# An antibody against shikimate kinase

The target is shikimate kinase from Methanomethylovorans. Its binding site combines helices, strands and loops, with several lysines and arginines lying among hydrophobic side chains.

Target sequence: MNITMIGMPGSGKTSIGREVARILECDFVDIDQLVRKKAGLSLQDIIDTEGDEALVKMEEKIVVGLKINDRMVISPGGSIVYSDKAMNYLKEKTIIIFLHTPLSRVKQQINNQDSRGIVGLKGRSFEILFAERFPLYQKYADMSIDIGDRDTISSVAAKIVEAVRYVPEK

Starting antibody Fv: VH: EVKLLESGGGLVQPGGSLKLSCAASGFTSRYNGMNWVRQAPGKGLEWIGEIEDLGDEINYTPSLKDKFIISRDNAKNTLYLQMIKVRSEDTALYYCVRIGNDPQPMESWGQGTLVTVSA VL: QAVVTQESALTTSPGETVTLTCRSSTGAVTDSHFANWVQEKPDHLFTGLIGGTSNRIPGVPARFSGSLIGDKAALTITGAQTEDEAIYFCALLFKMLWVFGGGTKLTVL

Binder residues are marked HC (heavy chain) or LC (light chain) and numbered sequentially along each chain; unmarked residues belong to the target. All structures and binding changes here are computed, not measured in the lab. Each candidate is built on the current lead, initially the starting design.

## The loops around target Gln33 and Arg36

Problem: HC Asn32 has no steady target contact, HC Pro103 grazes Gln33, and LC Phe34 rests against Gln33, Arg36 and Lys37. Does HC Asn32Gln + HC Pro103Asp + LC Phe34Tyr bind better or worse than the starting design?

Solution: Far worse; predicted binding drops sharply. The complex cannot be modelled with confidence, so no contacts are available to explain the loss.

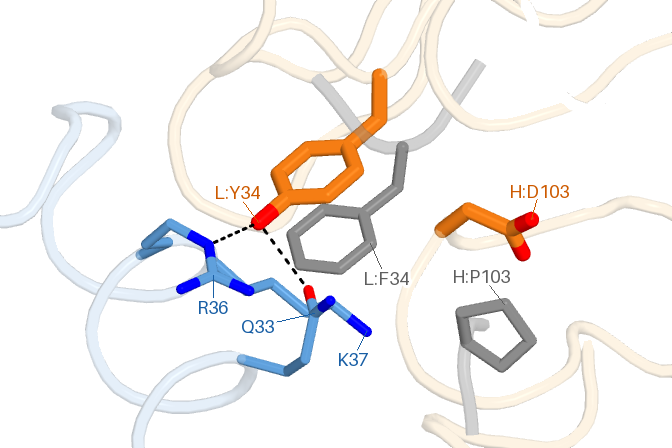
LC Phe34Tyr and HC Pro103Asp beside Gln33, Arg36 and Lys37, with old side chains gray, new ones orange and target residues blue. Dashes in these pictures mark polar contacts in a single prediction; some don't hold up in repeat predictions, and the text doesn't count them.

Problem: LC Asp31 makes a backbone hydrogen bond to Arg36, LC Ser32 bonds to the backbone of Leu41 and Ser42, and LC Leu93 touches Lys37. Where does LC Asp31Arg + LC Ser32Asn + LC Leu93Gln land relative to the current lead?

Solution: Far below it in predicted binding. LC Gln93 still touches Lys37, but LC Asn32 bonds to Arg36 instead of the loop backbone. LC Arg31 brings a positive charge close to Arg36, so repulsion may contribute.

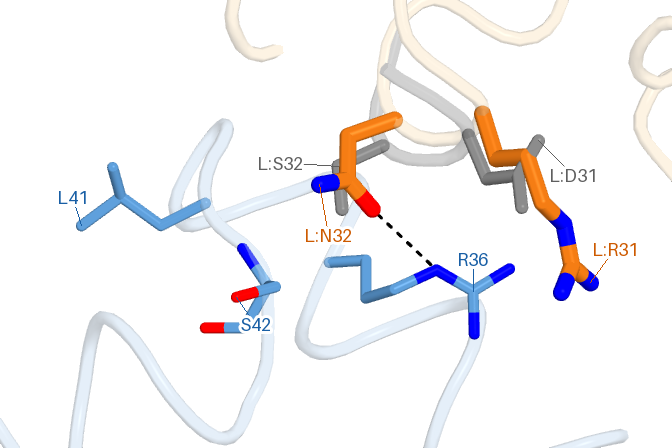
LC Ser32Asn and LC Asp31Arg with target Arg36, Leu41 and Ser42.

Problem: HC Pro103 grazes Gln33, LC Ser32 bonds to Leu41 and Ser42, and LC Met96 lies against Lys37 and Lys38. Does HC Pro103Phe + LC Ser32Asp + LC Met96Gly gain or lose affinity?

Solution: It gains predicted affinity and becomes the current lead. HC Phe103 lies against Arg18 and makes a backbone hydrogen bond to Gln33. LC Asp32 forms a salt bridge with Arg36 while still touching Leu41 and Ser42. LC Gly96 keeps the methionine's backbone bond to Lys37, and HC Glu52 gains a salt bridge with Lys38. Charge pairing and aromatic packing plausibly help, though their contributions cannot be separated.

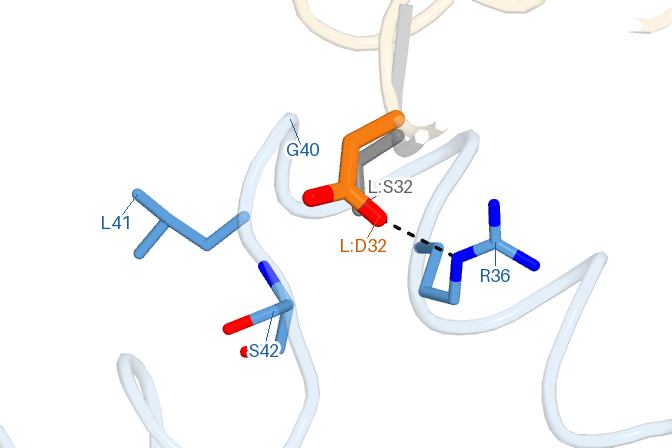
LC Ser32Asp with target Arg36, Gly40, Leu41 and Ser42.

Problem: HC Asp53 brushes Lys67, HC Phe103 covers Arg18, and LC Phe34 spans Gln33, Arg36 and Lys37. Is the effect of HC Asp53Gln + HC Phe103Asp + LC Phe34Trp on affinity positive, negative or null?

Solution: Strongly negative in the prediction. HC Gln53 finds no steady partner, HC Asp103 loses the Arg18 packing, and LC Trp34 loses Lys37. HC Asp102 and LC Asp32 also sit near target Asp30 and Asp45, respectively, suggesting repulsion on top of poorer packing.

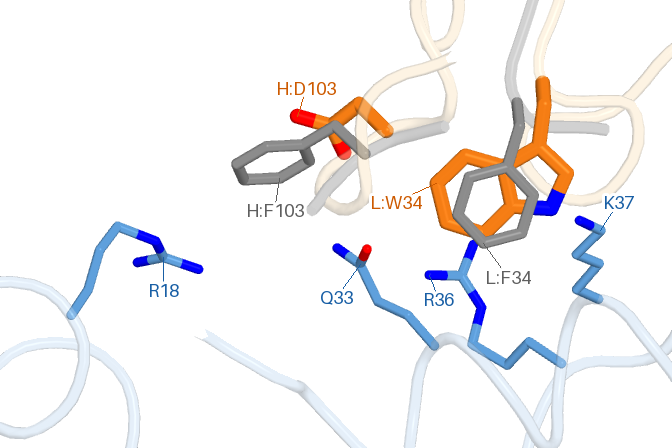
LC Phe34Trp and HC Phe103Asp with target Arg18, Gln33, Arg36 and Lys37.

## The second and third heavy-chain loops

Problem: HC Gly55, in CDR-H2, only skims Gly65. Does HC Gly55Leu bind better or worse than the current lead?

Solution: Better; predicted binding improves, and this candidate becomes the current lead. HC Leu55 nestles against Ile62, Gly65 and Leu66. Burying this nonpolar patch probably outweighs the lost salt bridges from HC Glu52 to Lys38 and from HC Asp56 to Lys67.

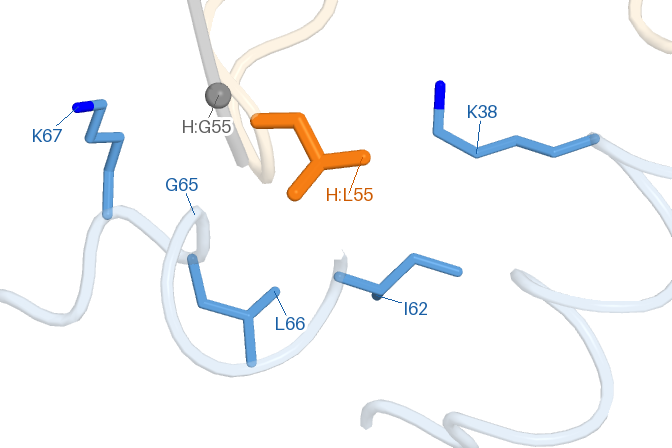
HC Gly55Leu with target Lys38, Ile62, Gly65, Leu66 and Lys67.

Problem: HC Glu50 pairs with Lys37, HC Leu54 touches Val29 and Leu34, and LC Asp32 pairs with Arg36. Where does HC Glu50Tyr + HC Leu54Met + LC Asp32Arg land?

Solution: Far below the current lead in predicted binding. No reliable arrangement of the complex emerges. An arginine facing Arg36 is a plausible liability, but that is chemical inference alone.

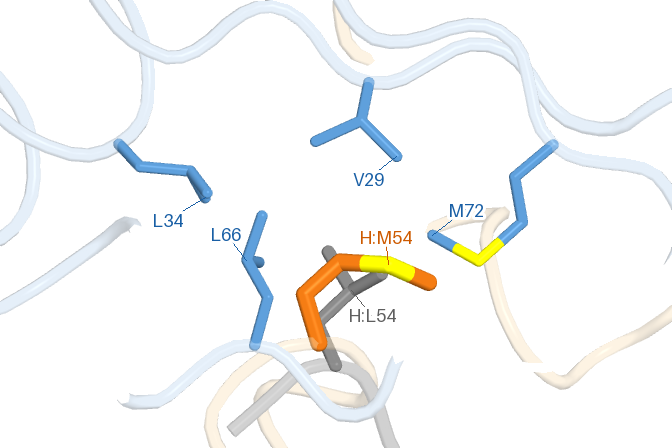
HC Leu54Met with target Val29, Leu34, Leu66 and Met72.

Problem: HC Leu54 touches Val29 and Leu34, HC Asp56 rests on Lys67, and LC Asp31 makes a backbone bond to Arg36. Does HC Leu54Arg + HC Asp56Glu + LC Asp31Ser gain or lose affinity?

Solution: It loses a great deal of predicted affinity. The new residues keep those contacts, but HC Ser29 lets go of Asp27, HC Asp102 of Phe28, and LC Phe34 of Lys37. Pressing charged HC Arg54 against hydrophobic residues may unsettle the wider interface.

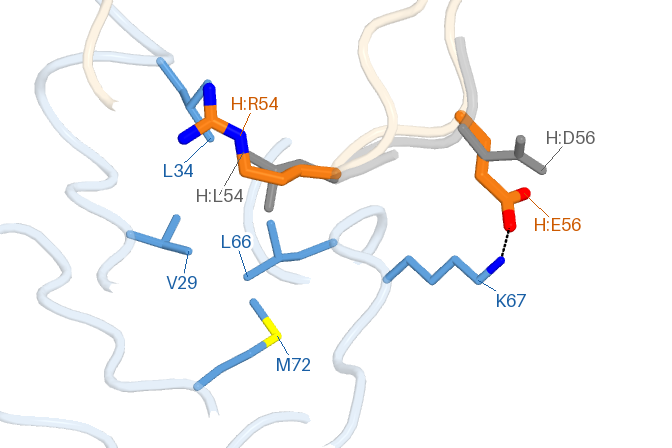
HC Leu54Arg and HC Asp56Glu with target Val29, Leu34, Leu66, Lys67 and Met72.

Problem: HC Asp102, in CDR-H3, forms a salt bridge with Arg18, touches Phe28 and hydrogen-bonds to Gln33. Is the effect of HC Asp102His positive, negative or null?

Solution: Negative; predicted affinity falls. HC His102 touches and hydrogen-bonds to Arg18, but the salt bridge and the other contacts disappear. HC Phe103 also loses Arg18, and LC Phe34 loses Gln33 and Lys37. A bulkier, mostly neutral ring seems a poor substitute for a compact carboxylate.

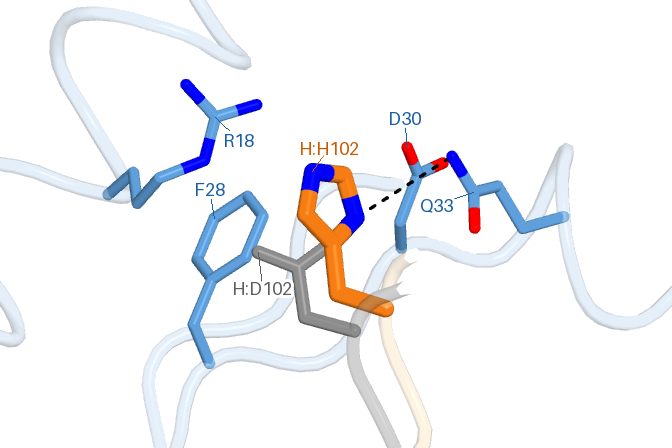
HC Asp102His with target Arg18, Phe28, Asp30 and Gln33.

## The target's Lys37 helix and its surroundings

Problem: HC Leu55 covers Ile62, Gly65 and Leu66, LC Asp32 pairs with Arg36, and LC Lys95 touches Ala39. Does HC Leu55Asp + LC Asp32Ala + LC Lys95Tyr bind better or worse than the current lead?

Solution: Much worse, by prediction. HC Asp55 only brushes Gly65 and Lys67, LC Ala32 keeps just Leu41, and LC Tyr95 touches Ala39 and Gly40. Salt bridges regained by HC Glu52 and HC Asp56 apparently cannot repay the lost hydrophobic packing and Arg36 pairing.

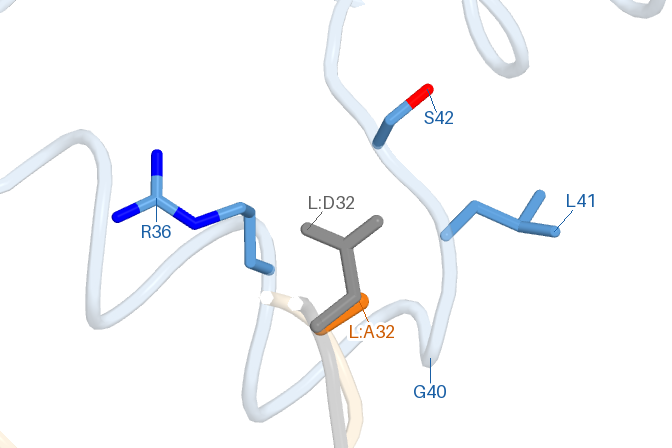
LC Asp32Ala with target Arg36, Gly40, Leu41 and Ser42.

Problem: HC Tyr31 lies against Asp27 and Met72 and bonds to the backbone of Asn69 and Asp70. LC Asp32 pairs with Arg36, and LC Phe34 spans Gln33, Arg36 and Lys37. Where does HC Tyr31Asn + LC Asp32Asn + LC Phe34Met land?

Solution: Below the current lead in predicted binding. HC Asn31 bonds to Asp27 and Asn69 but misses Met72, LC Asn32 reduces the salt bridge to a hydrogen bond, and LC Met34 reaches only Gln33. The missing rings and missing charge could each contribute.

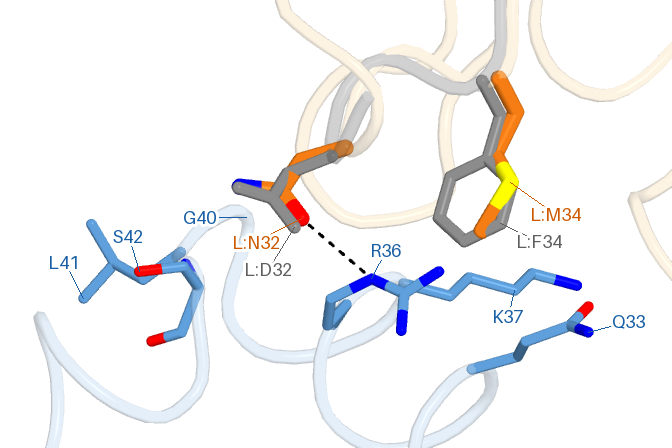
LC Asp32Asn and LC Phe34Met with target Gln33, Arg36, Lys37, Leu41 and Ser42.

Problem: HC Phe103 contacts Arg18 and Gln33, LC Phe34 spans Gln33, Arg36 and Lys37, and LC Lys95 touches Ala39. Does HC Phe103Pro + LC Phe34Tyr + LC Lys95Asn gain or lose affinity?

Solution: It loses predicted affinity heavily. HC Pro103 has no steady contact, and LC Asn95 shifts to Arg36, Gly40 and Leu41. LC Tyr34 keeps Gln33 and bonds to Arg18 but leaves Arg36 and Lys37. Lost aromatic packing on both chains is a likely cause.

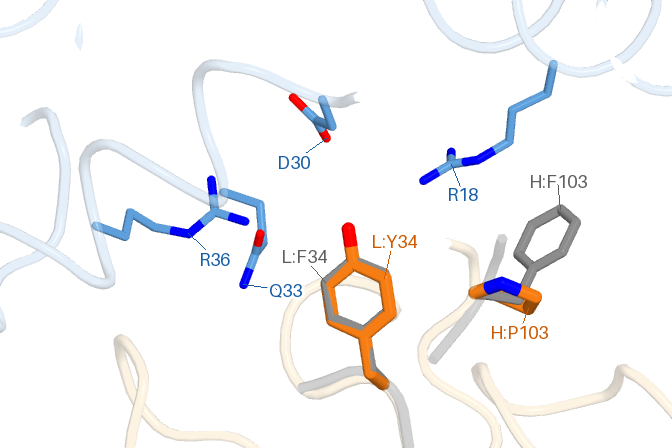
LC Phe34Tyr and HC Phe103Pro with target Arg18, Asp30, Gln33 and Arg36, the old binder overlaid on the new pose.

Problem: HC Glu50 forms a salt bridge with Lys37. Is the effect of HC Glu50Ala positive, negative or null?

Solution: Essentially null; predicted affinity is about the same, and the current lead stays. HC Ala50 has no steady contact and HC Leu55 loses Ile62. However, HC Glu52 now pairs with Lys37 and HC Gln104 rests against it, which probably compensates.

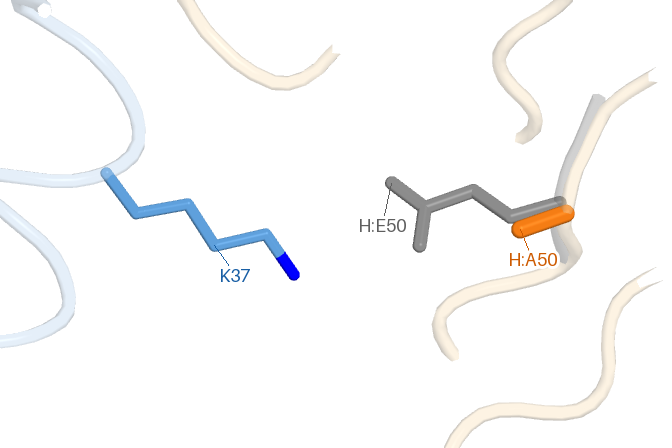
HC Glu50Ala with target Lys37.

Problem: LC Phe34 lies across Gln33, Arg36 and Lys37. Does LC Phe34Leu bind better or worse than the current lead?

Solution: Far worse; predicted binding drops steeply. LC Leu34 makes no lasting contact, LC Asp31 loses its backbone bond to Arg36, and LC Asp32 loses Leu41. Hydrophobicity alone seems insufficient: the phenyl ring's reach and flat shape probably seat this loop on the helix.

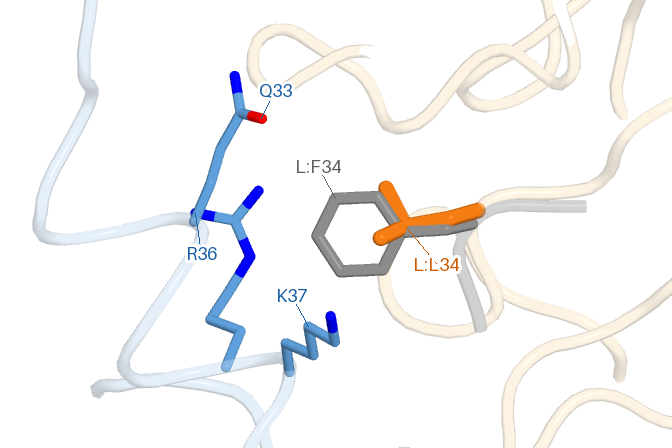
LC Phe34Leu with target Gln33, Arg36 and Lys37.

Problem: HC Leu54 touches Val29 and Leu34, HC Asp102 engages Arg18, Phe28 and Gln33, and LC Asp32 pairs with Arg36. Where does HC Leu54Ala + HC Asp102Pro + LC Asp32Asn land?

Solution: Far below the current lead in predicted binding. HC Ala54 retains only a backbone bond to Lys67, HC Pro102 scarcely reaches Arg18 and Gln33, and HC Phe103 loses both. LC Asn32 hydrogen-bonds to Arg36. Giving up both arginine salt bridges along with packing likely explains the drop.

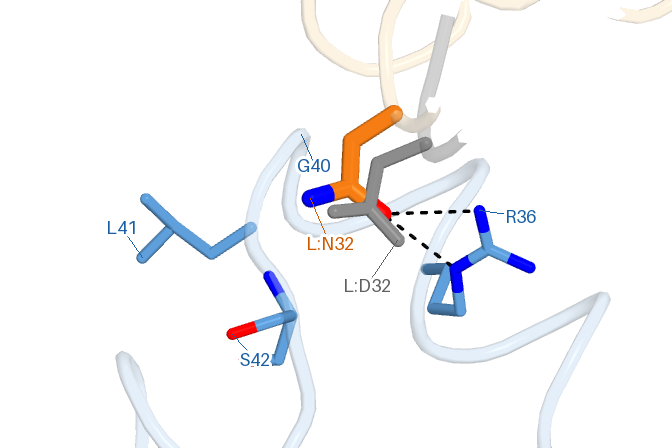
LC Asp32Asn with target Arg36, Gly40, Leu41 and Ser42.

## The interface as a whole

The best design carries HC Gly55Leu + HC Pro103Phe + LC Ser32Asp + LC Met96Gly. It is predicted to bind far better than the start, with a confidently modelled interface.

Final sequence: VH: EVKLLESGGGLVQPGGSLKLSCAASGFTSRYNGMNWVRQAPGKGLEWIGEIEDLLDEINYTPSLKDKFIISRDNAKNTLYLQMIKVRSEDTALYYCVRIGNDFQPMESWGQGTLVTVSA VL: QAVVTQESALTTSPGETVTLTCRSSTGAVTDDHFANWVQEKPDHLFTGLIGGTSNRIPGVPARFSGSLIGDKAALTITGAQTEDEAIYFCALLFKGLWVFGGGTKLTVL

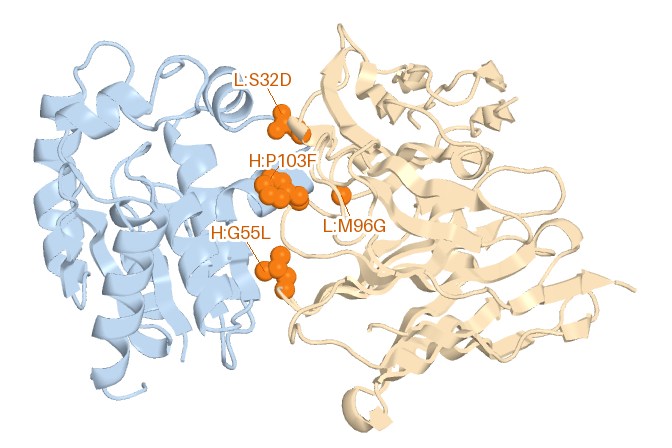
The final complex, with the target pale blue, the binder pale orange and side chains that differ from the start as orange spheres.

The predictions favor acidic residues facing the target's arginines, supported by well-fitted nonpolar side chains. Single changes give the clearest evidence: leucine at HC 55 for the patch around Ile62 and Leu66, aspartate at HC 102 for Arg18, and phenylalanine at LC 34 for Gln33, Arg36 and Lys37. Aspartate at LC 32, phenylalanine at HC 103, leucine at HC 54 and tyrosine at HC 31 also look favored, though only from combined changes. The acid at HC 50 appears dispensable when HC Glu52 can take over.

The predictions disfavor leucine at LC 34, and every combination placing tyrosine, tryptophan or methionine there also fares worse. With less certainty, they argue against positive charge at LC 31 or LC 32, beside Arg36, and against charged side chains at HC 54 or HC 55, where the target offers a hydrophobic surface.